Engineer: A tyrosine stands out from a strand in this site, with binder side chains gathered around it. It belongs to our target, a DUF1801 domain-containing protein from Flavobacteriales.

The target sequence is: MHILHELILKIMPDAQLWFLDGKNNEGKIISNPNIGYGLLNLHYTGGKTKAFYQIGMSANTGGISLYIMGIKDKAYLAQTFARQLGKANVSGYCIHFKSLKDLNMTVLEEIIRFGSGPK

The starting minibinder is: GRKIRRVYKKLRKLLKKAPNAGQKDIDMLDIFYKFFRKGYMGDNVFLSMSKNYFSGIFDDPKDIKEFLRLVNQ

Computed backbone of the complex, before any changes:
Amino acid sequence: MHILHELILKIMPDAQLWFLDGKNNEGKIISNPNIGYGLLNLHYTGGKTKAFYQIGMSANTGGISLYIMGIKDKAYLAQTFARQLGKANVSGYCIHFKSLKDLNMTVLEEIIRFGSGPK
Amino acid sequence: GRKIRRVYKKLRKLLKKAPNAGQKDIDMLDIFYKFFRKGYMGDNVFLSMSKNYFSGIFDDPKDIKEFLRLVNQ
């Protein structure tokens, strides 16, 4: 999880950080991280908008989840990346895996670049 | 588990009546809950994602109060 945080910041060096558990604003990963990266606009019914993150990350005893927000087609992530990503579960906007060692890191970097851009 | 299921059900009802919420917002809550059920999210992640995603969607003060009660559990 520390390695994933540094990879995301390498790809998104100017990303706004969201500390969803609120414990460390110095860039250190807390022991159970729940961190958001970047900024996108959510569009509610009736024209209201709200800021949200582009990429989210959480960890628990079962592994690491990566959330790629703002995708219009919820099947896109699985259809585009899942076959090449390695040992991961891809469902909707979520990628769940036990260890970075199980992943194709080139594909993971492409997913993060995709998540950091316009969708 | 049972706490998050109760929050999910109540939040879903709140979204259904909210003028600024549509089917896509209900679908998003359903996706968050599905991730929770699969073990991809913990309790705190489900609550924090729901709080951050939906915090701007309610205008009625009673609904805002109920929303905050639900997501700050």

Analyst: That is target Y67. All the structures and binding outcomes here are computational estimates, and none has been measured.

Engineer: Each round makes a replacement in the parent sequence, the best binder so far. We begin with N to A at position 20, a loop residue whose backbone hydrogen-bonds to that of target T45. What happens?

Analyst: Predicted affinity is about the same, so the parent stays. A20 keeps the bond, plausibly because it needs no particular side chain, although binder G22 loses its own bond to T45.

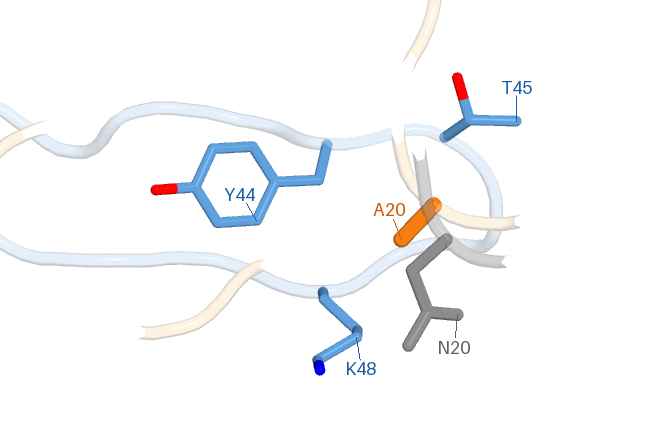
N to A at position 20, with the old side chain gray, the new one orange, and target Y44, T45 and K48 blue. The close-ups each come from a single predicted structure, whose polar contacts are dashed; the text goes by what most predictions agree on, which may be fewer bonds.

Engineer: What about M to K at position 49? That methionine, in helix 3, rests against target Y67.

Analyst: Predicted affinity is far lower, and the variant cannot be placed reliably on the target. Losing methionine's fit against the aromatic ring is a possible cause.

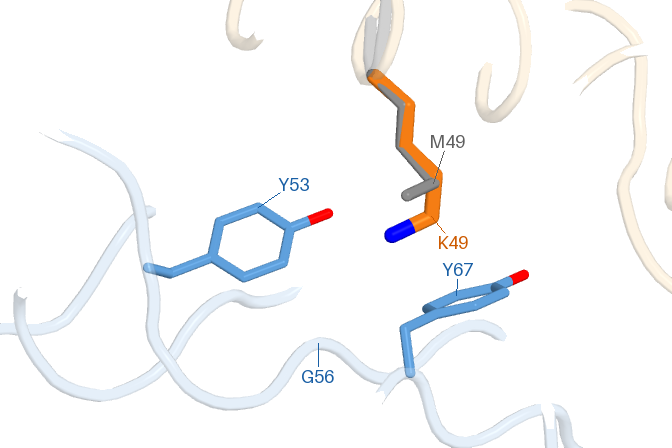
M to K at position 49, laid onto the earlier pose, with target Y53, G56 and Y67.

Engineer: And K to D at position 38, in helix 2, where lysine only grazes target S91?

Analyst: It ranks far worse, with no dependable bound structure. So slight a contact does not explain the loss, though reversing the charge might disturb the helix end or the wider electrostatics.

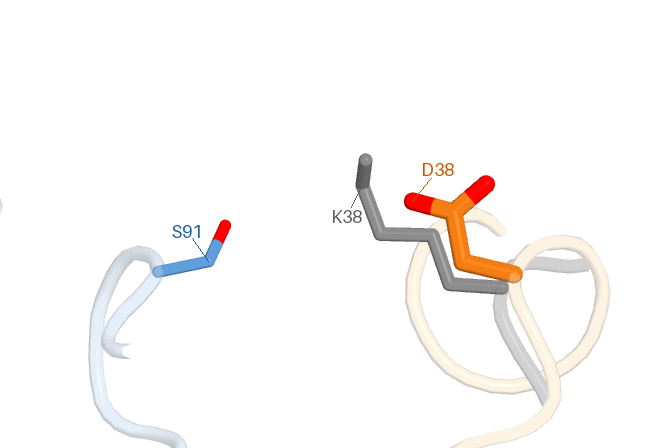
K to D at position 38, laid onto the earlier pose, with target S91.

Engineer: How does M to L at position 49 fare, again replacing the methionine on target Y67?

Analyst: It is predicted to impair binding severely, and its placement is uncertain. Since leucine and lysine both fare badly, hydrophobicity alone and length alone each seem insufficient. Methionine combines a nonpolar surface with an unbranched, flexible reach.

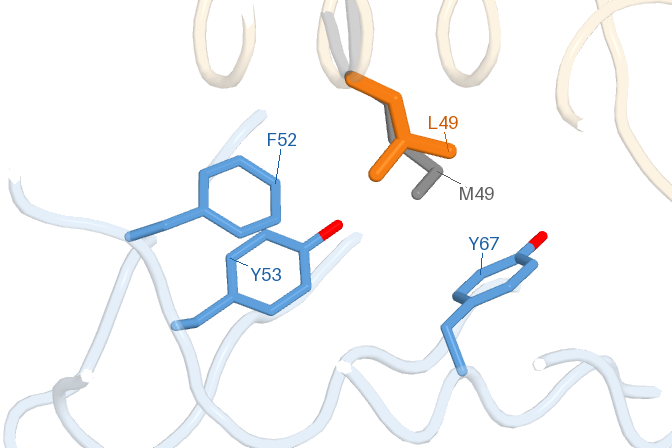
M to L at position 49, laid onto the earlier pose, with target F52, Y53 and Y67.

Engineer: Next is I to D at position 31, in helix 2. The isoleucine leans on target Y93.

Analyst: Predicted affinity increases greatly, and this becomes the parent sequence. D31 hydrogen-bonds to target S91 and the backbone of G92 and Y93, while lying against the latter pair. Binder D27 gains contact with target K74, and binder F32 with target M69, though binder K24 loses its bond to target H43. This edge of the site offers backbone groups and a lysine, so it probably prefers a side chain with a polar group.

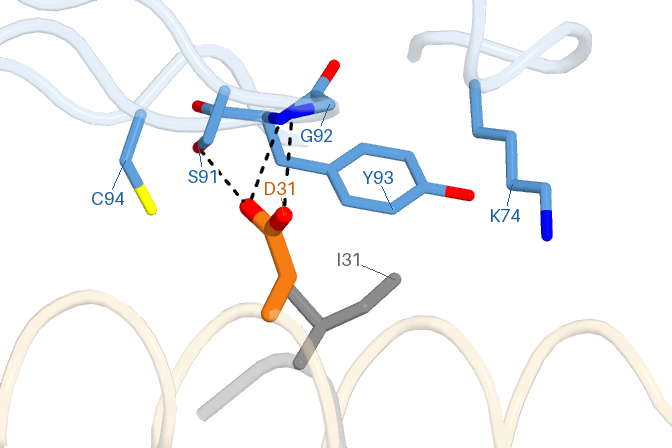
I to D at position 31, with target K74, S91, G92, Y93 and C94.

Engineer: On that parent, what does N to Q at position 20 do? N20 still pairs with the backbone of target T45.

Analyst: It scores level with the parent and is not kept. Q20 retains that pairing and adds hydrogen bonds to the backbone of target G46, G47 and K48. These may merely replace bonds to water.

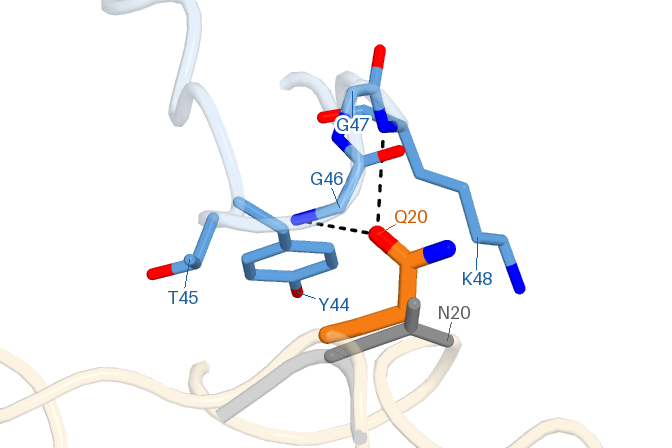
N to Q at position 20, with target Y44, T45, G46, G47 and K48.

Engineer: And N to Q at position 44, in helix 3, which just brushes target S31?

Analyst: Predicted affinity hardly moves, so N44 stays. Q44 finds no lasting partner, suggesting a peripheral position.

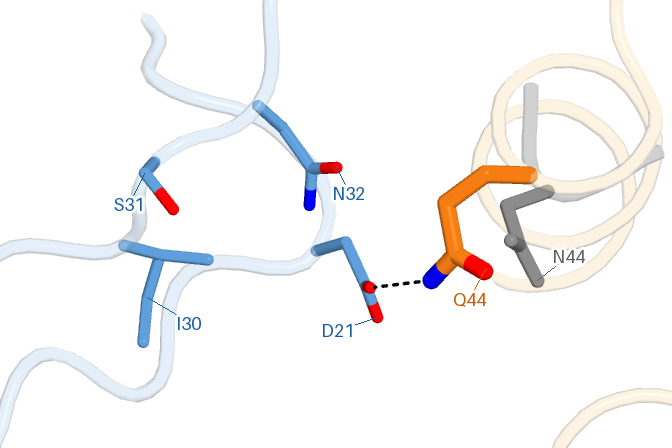
N to Q at position 44, with target D21, I30, S31 and N32.

Engineer: What of S to R at position 55, a loop residue in faint contact with target Y44 and K50?

Analyst: It ranks about the same and is set aside. Arginine only skims the same residues, so its extra length apparently goes unused.

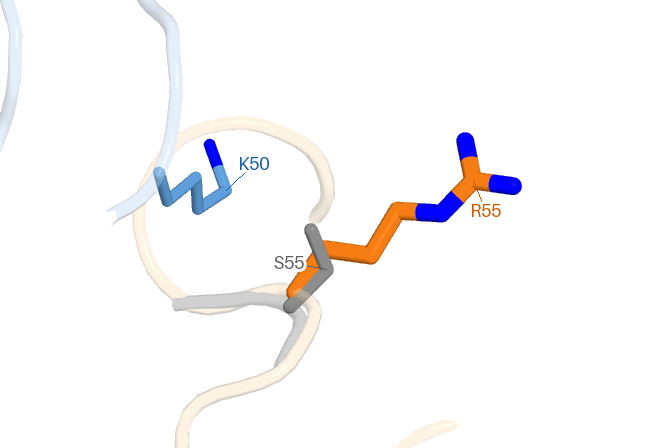
S to R at position 55, with target K50.

Engineer: In the same loop, take I to Y at position 57. The isoleucine sits against target Y44.

Analyst: Predicted binding is essentially unchanged, and I57 remains. Y57 also meets Y44, which may be enough in this parent, while contacts elsewhere are both gained and lost.

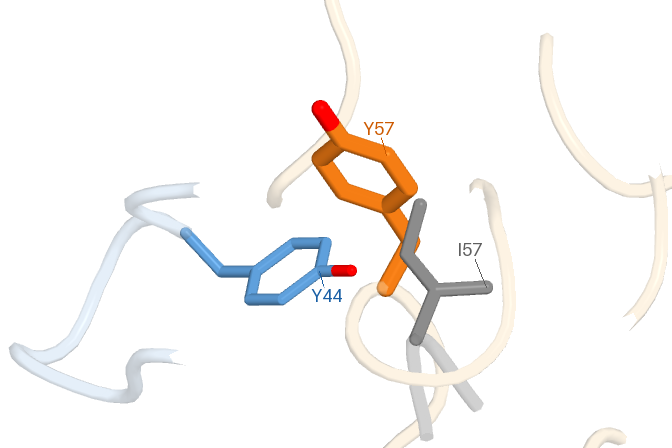
I to Y at position 57, with target Y44.

Engineer: How about D to N at position 59? That loop aspartate forms a salt bridge with target K48.

Analyst: The variant scores alongside the parent, which stays. N59 hydrogen-bonds to K48 instead, so a neutral polar partner seems to serve as well as a charged one.

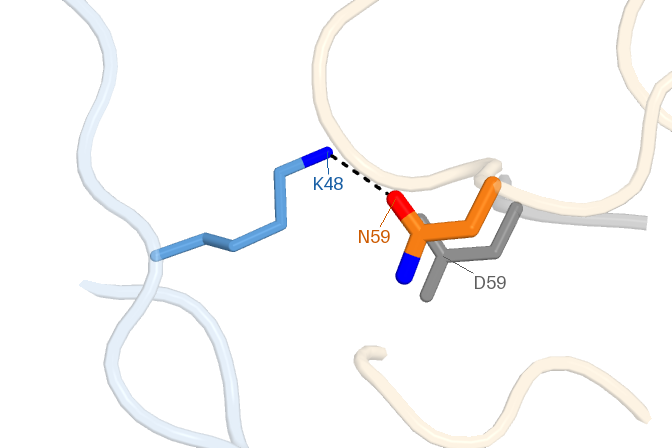
D to N at position 59, with target K48.

Engineer: Now D to Y at position 31, where aspartate bonds to target S91 and the backbone of G92 and Y93.

Analyst: Predicted affinity holds steady, and D31 is retained. Y31 gives up those bonds and lies against target K74 and Y93, while binder K24 regains its bond to target H43. The aspartate's particular bonds thus look dispensable. Both residues carry a polar group that isoleucine lacks, but they may suit this spot in different ways.

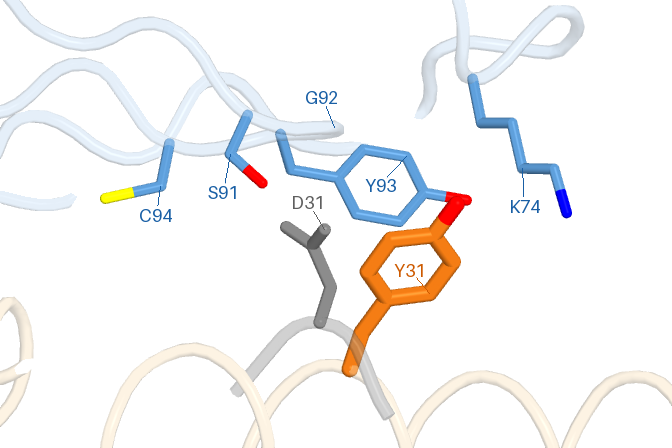
D to Y at position 31, with target K74, S91, G92, Y93 and C94.

Engineer: What follows from D to E at position 27? This helix 2 aspartate touches target K74 and forms a salt bridge with it.

Analyst: Predicted affinity is higher, so E27 joins D31 in the parent sequence. E27 itself has no persistent target contact. Instead, binder D31 takes over the salt bridge to K74, releasing target S91 and G92, and binder F35 settles against target Y67 and Y93. The benefit probably comes indirectly, through this rearrangement.

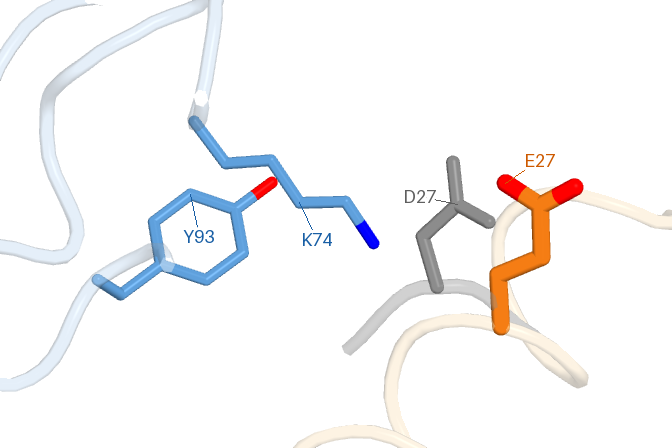
D to E at position 27, with target K74 and Y93.

Engineer: I to Y at position 57 comes up again on this parent, with isoleucine still against target Y44. What is the result?

Analyst: This time it scores below the parent and is dropped. Y57 has no stable hold on the target, and hydrogen bonds vanish between binder G56 and target K48 and between binder N44 and target D21. Whether the bulky ring fits seems to depend on the rest of the binder.

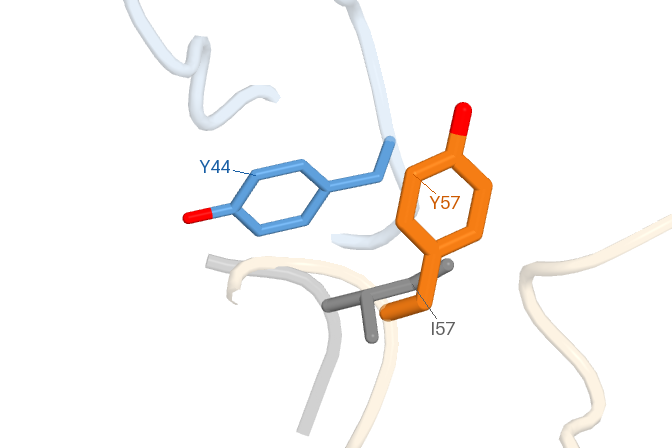
I to Y at position 57 in the E27 parent, with target Y44.

Engineer: And N to Q at position 52, in helix 3, where asparagine contacts target F52?

Analyst: There is no clear change in predicted affinity, so N52 stays. Q52 keeps F52, reaches target W18 and makes a backbone hydrogen bond to target K50. Losses elsewhere, including binder F32 on target M69, may cancel those gains.

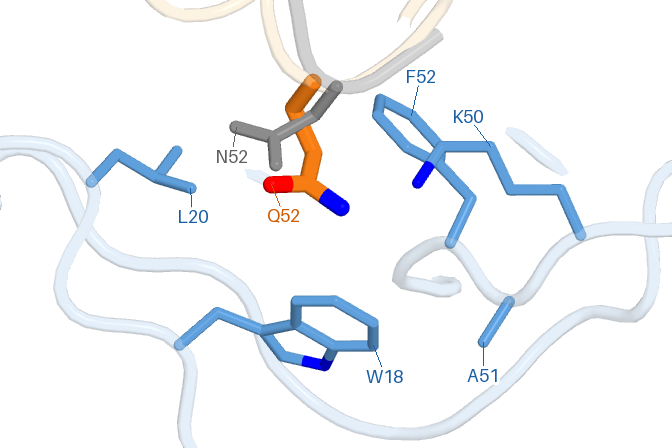
N to Q at position 52, with target W18, L20, K50, A51 and F52.

Engineer: Then F to N at position 32, the helix 2 residue lying on target M69?

Analyst: Predicted affinity decreases sharply. N32 hydrogen-bonds to target Y93, but the M69 contact goes, binder F35 leaves target Y67, and binder N20 loses its pairing with target T45. A small amide probably cannot replace the ring's nonpolar bulk.

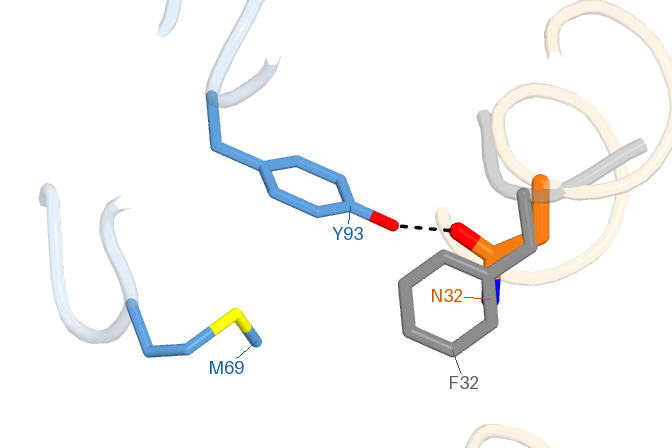
F to N at position 32, with target M69 and Y93.

Engineer: What about G to Y at position 39? In the parent, this loop glycine lightly touches target N60 and H96.

Analyst: It ranks far worse. Y39 lies against target N89 and H96, but the binder shifts, pulling its M28 and F32 off target M69 and its F35 off target S91. The turn likely needs glycine's small size or backbone freedom.

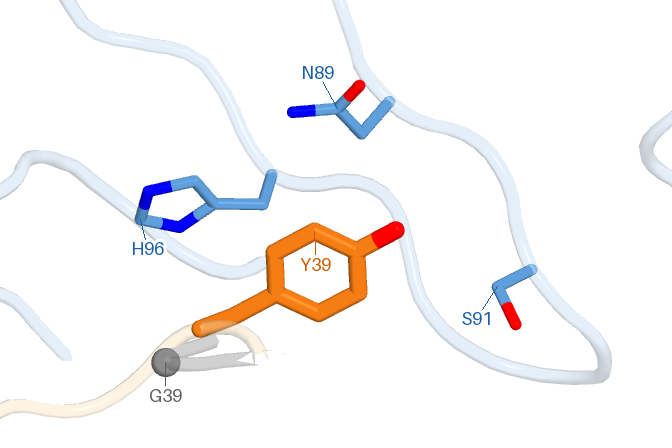
G to Y at position 39, with target N89, S91 and H96.

Engineer: How does I to V at position 57 do, shortening the side chain on target Y44?

Analyst: Predicted affinity is similar, and the parent stands. Valine still reaches Y44, so a compact nonpolar side chain appears sufficient.

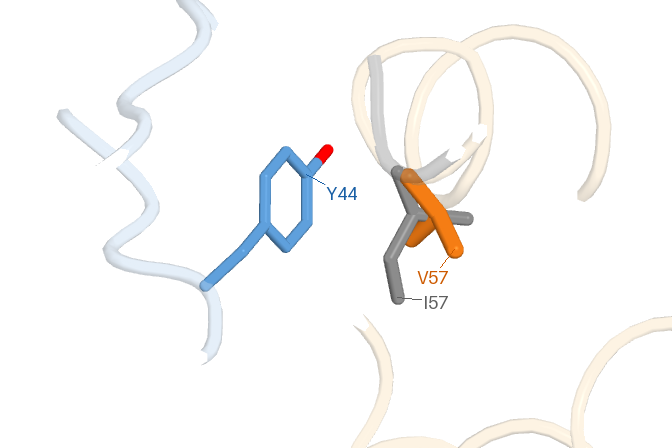
I to V at position 57, with target Y44.

Engineer: Next door is G to A at position 56. This loop glycine hydrogen-bonds through its backbone to target K48.

Analyst: That is predicted to improve binding, and A56 enters the parent sequence. It keeps the K48 bond, adds a backbone bond to target Y44, and nestles against target Y44 and K50. Binder N20 gains contacts with target G46 and K48, although binder M28 and F32 leave target M69. The methyl group may fill a small gap and steady the loop.

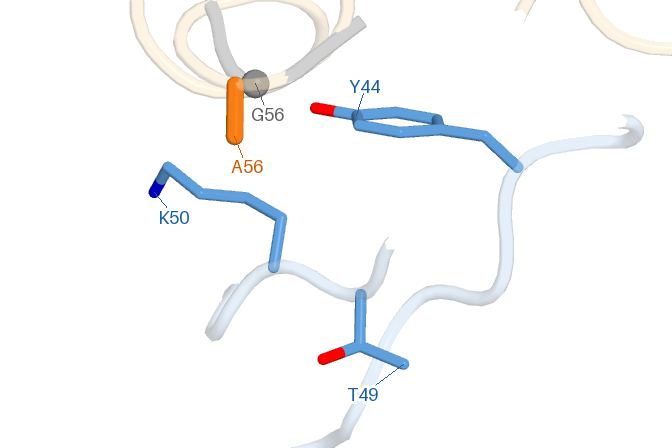
G to A at position 56, with target Y44, T49 and K50.

Engineer: And Y to L at position 53? This binder tyrosine, in helix 3, lies among target L42, F52 and M69 and has a backbone hydrogen bond with target Y44.

Analyst: It scores far below the parent. L53 touches only Y44, and binder N20 and K24 lose their bonds to the target backbone. Leucine probably lacks the reach and flat surface to span this hydrophobic patch.

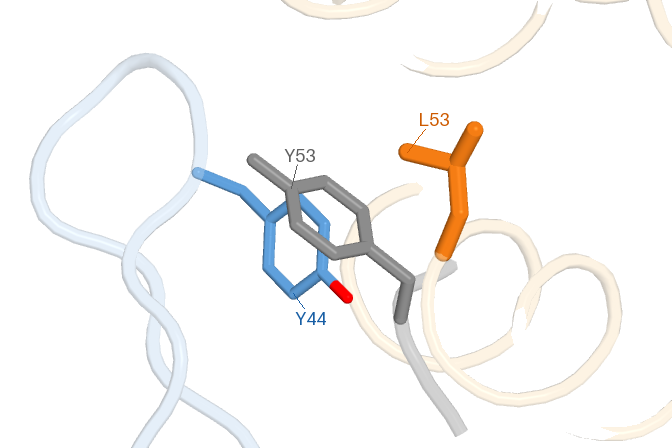
Y to L at position 53, with the old binder laid onto the new pose beside target Y44.

Engineer: Which design comes out best overall?

Analyst: The one carrying I to D at position 31, D to E at position 27 and G to A at position 56. Its predicted affinity is far higher than the starting design's, and its interface is modelled with confidence.

Its sequence is: GRKIRRVYKKLRKLLKKAPNAGQKDIEMLDDFYKFFRKGYMGDNVFLSMSKNYFSAIFDDPKDIKEFLRLVNQ

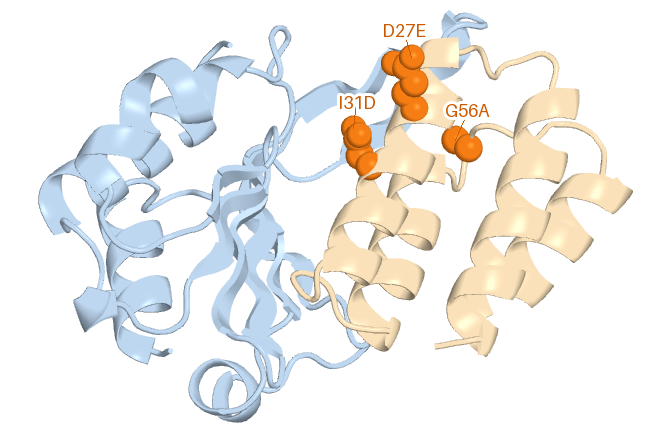
The final complex, with the target pale blue, the binder pale orange, and the changed side chains E27, D31 and A56 as orange spheres.

Engineer: So what does this target want from a binder?

Analyst: The predictions favor aromatic rings and methionines over its nonpolar face: binder M49 on target Y67 and M69, binder Y53 across target L42, F52 and M69, and binder F32 beside target Y93. Binder F35, Y40 and M41 also gather around target Y67, though no round tests them.

At the rim, they favor aspartate or tyrosine over isoleucine at binder position 31, near target K74 and Y93, and glutamate at 27 alongside D31. By target Y44, they favor alanine at binder position 56 and isoleucine or valine at 57. Binder positions 20, 44, 52, 55 and 59 tolerate the replacements tried, and extra hydrogen bonds there bring no clear gain.

They argue against lysine or leucine at 49, aspartate at 38, and trading the rings at 32 and 53 for smaller side chains. Tyrosine is disfavored in place of the turn glycine at 39, and is neutral at best at 57.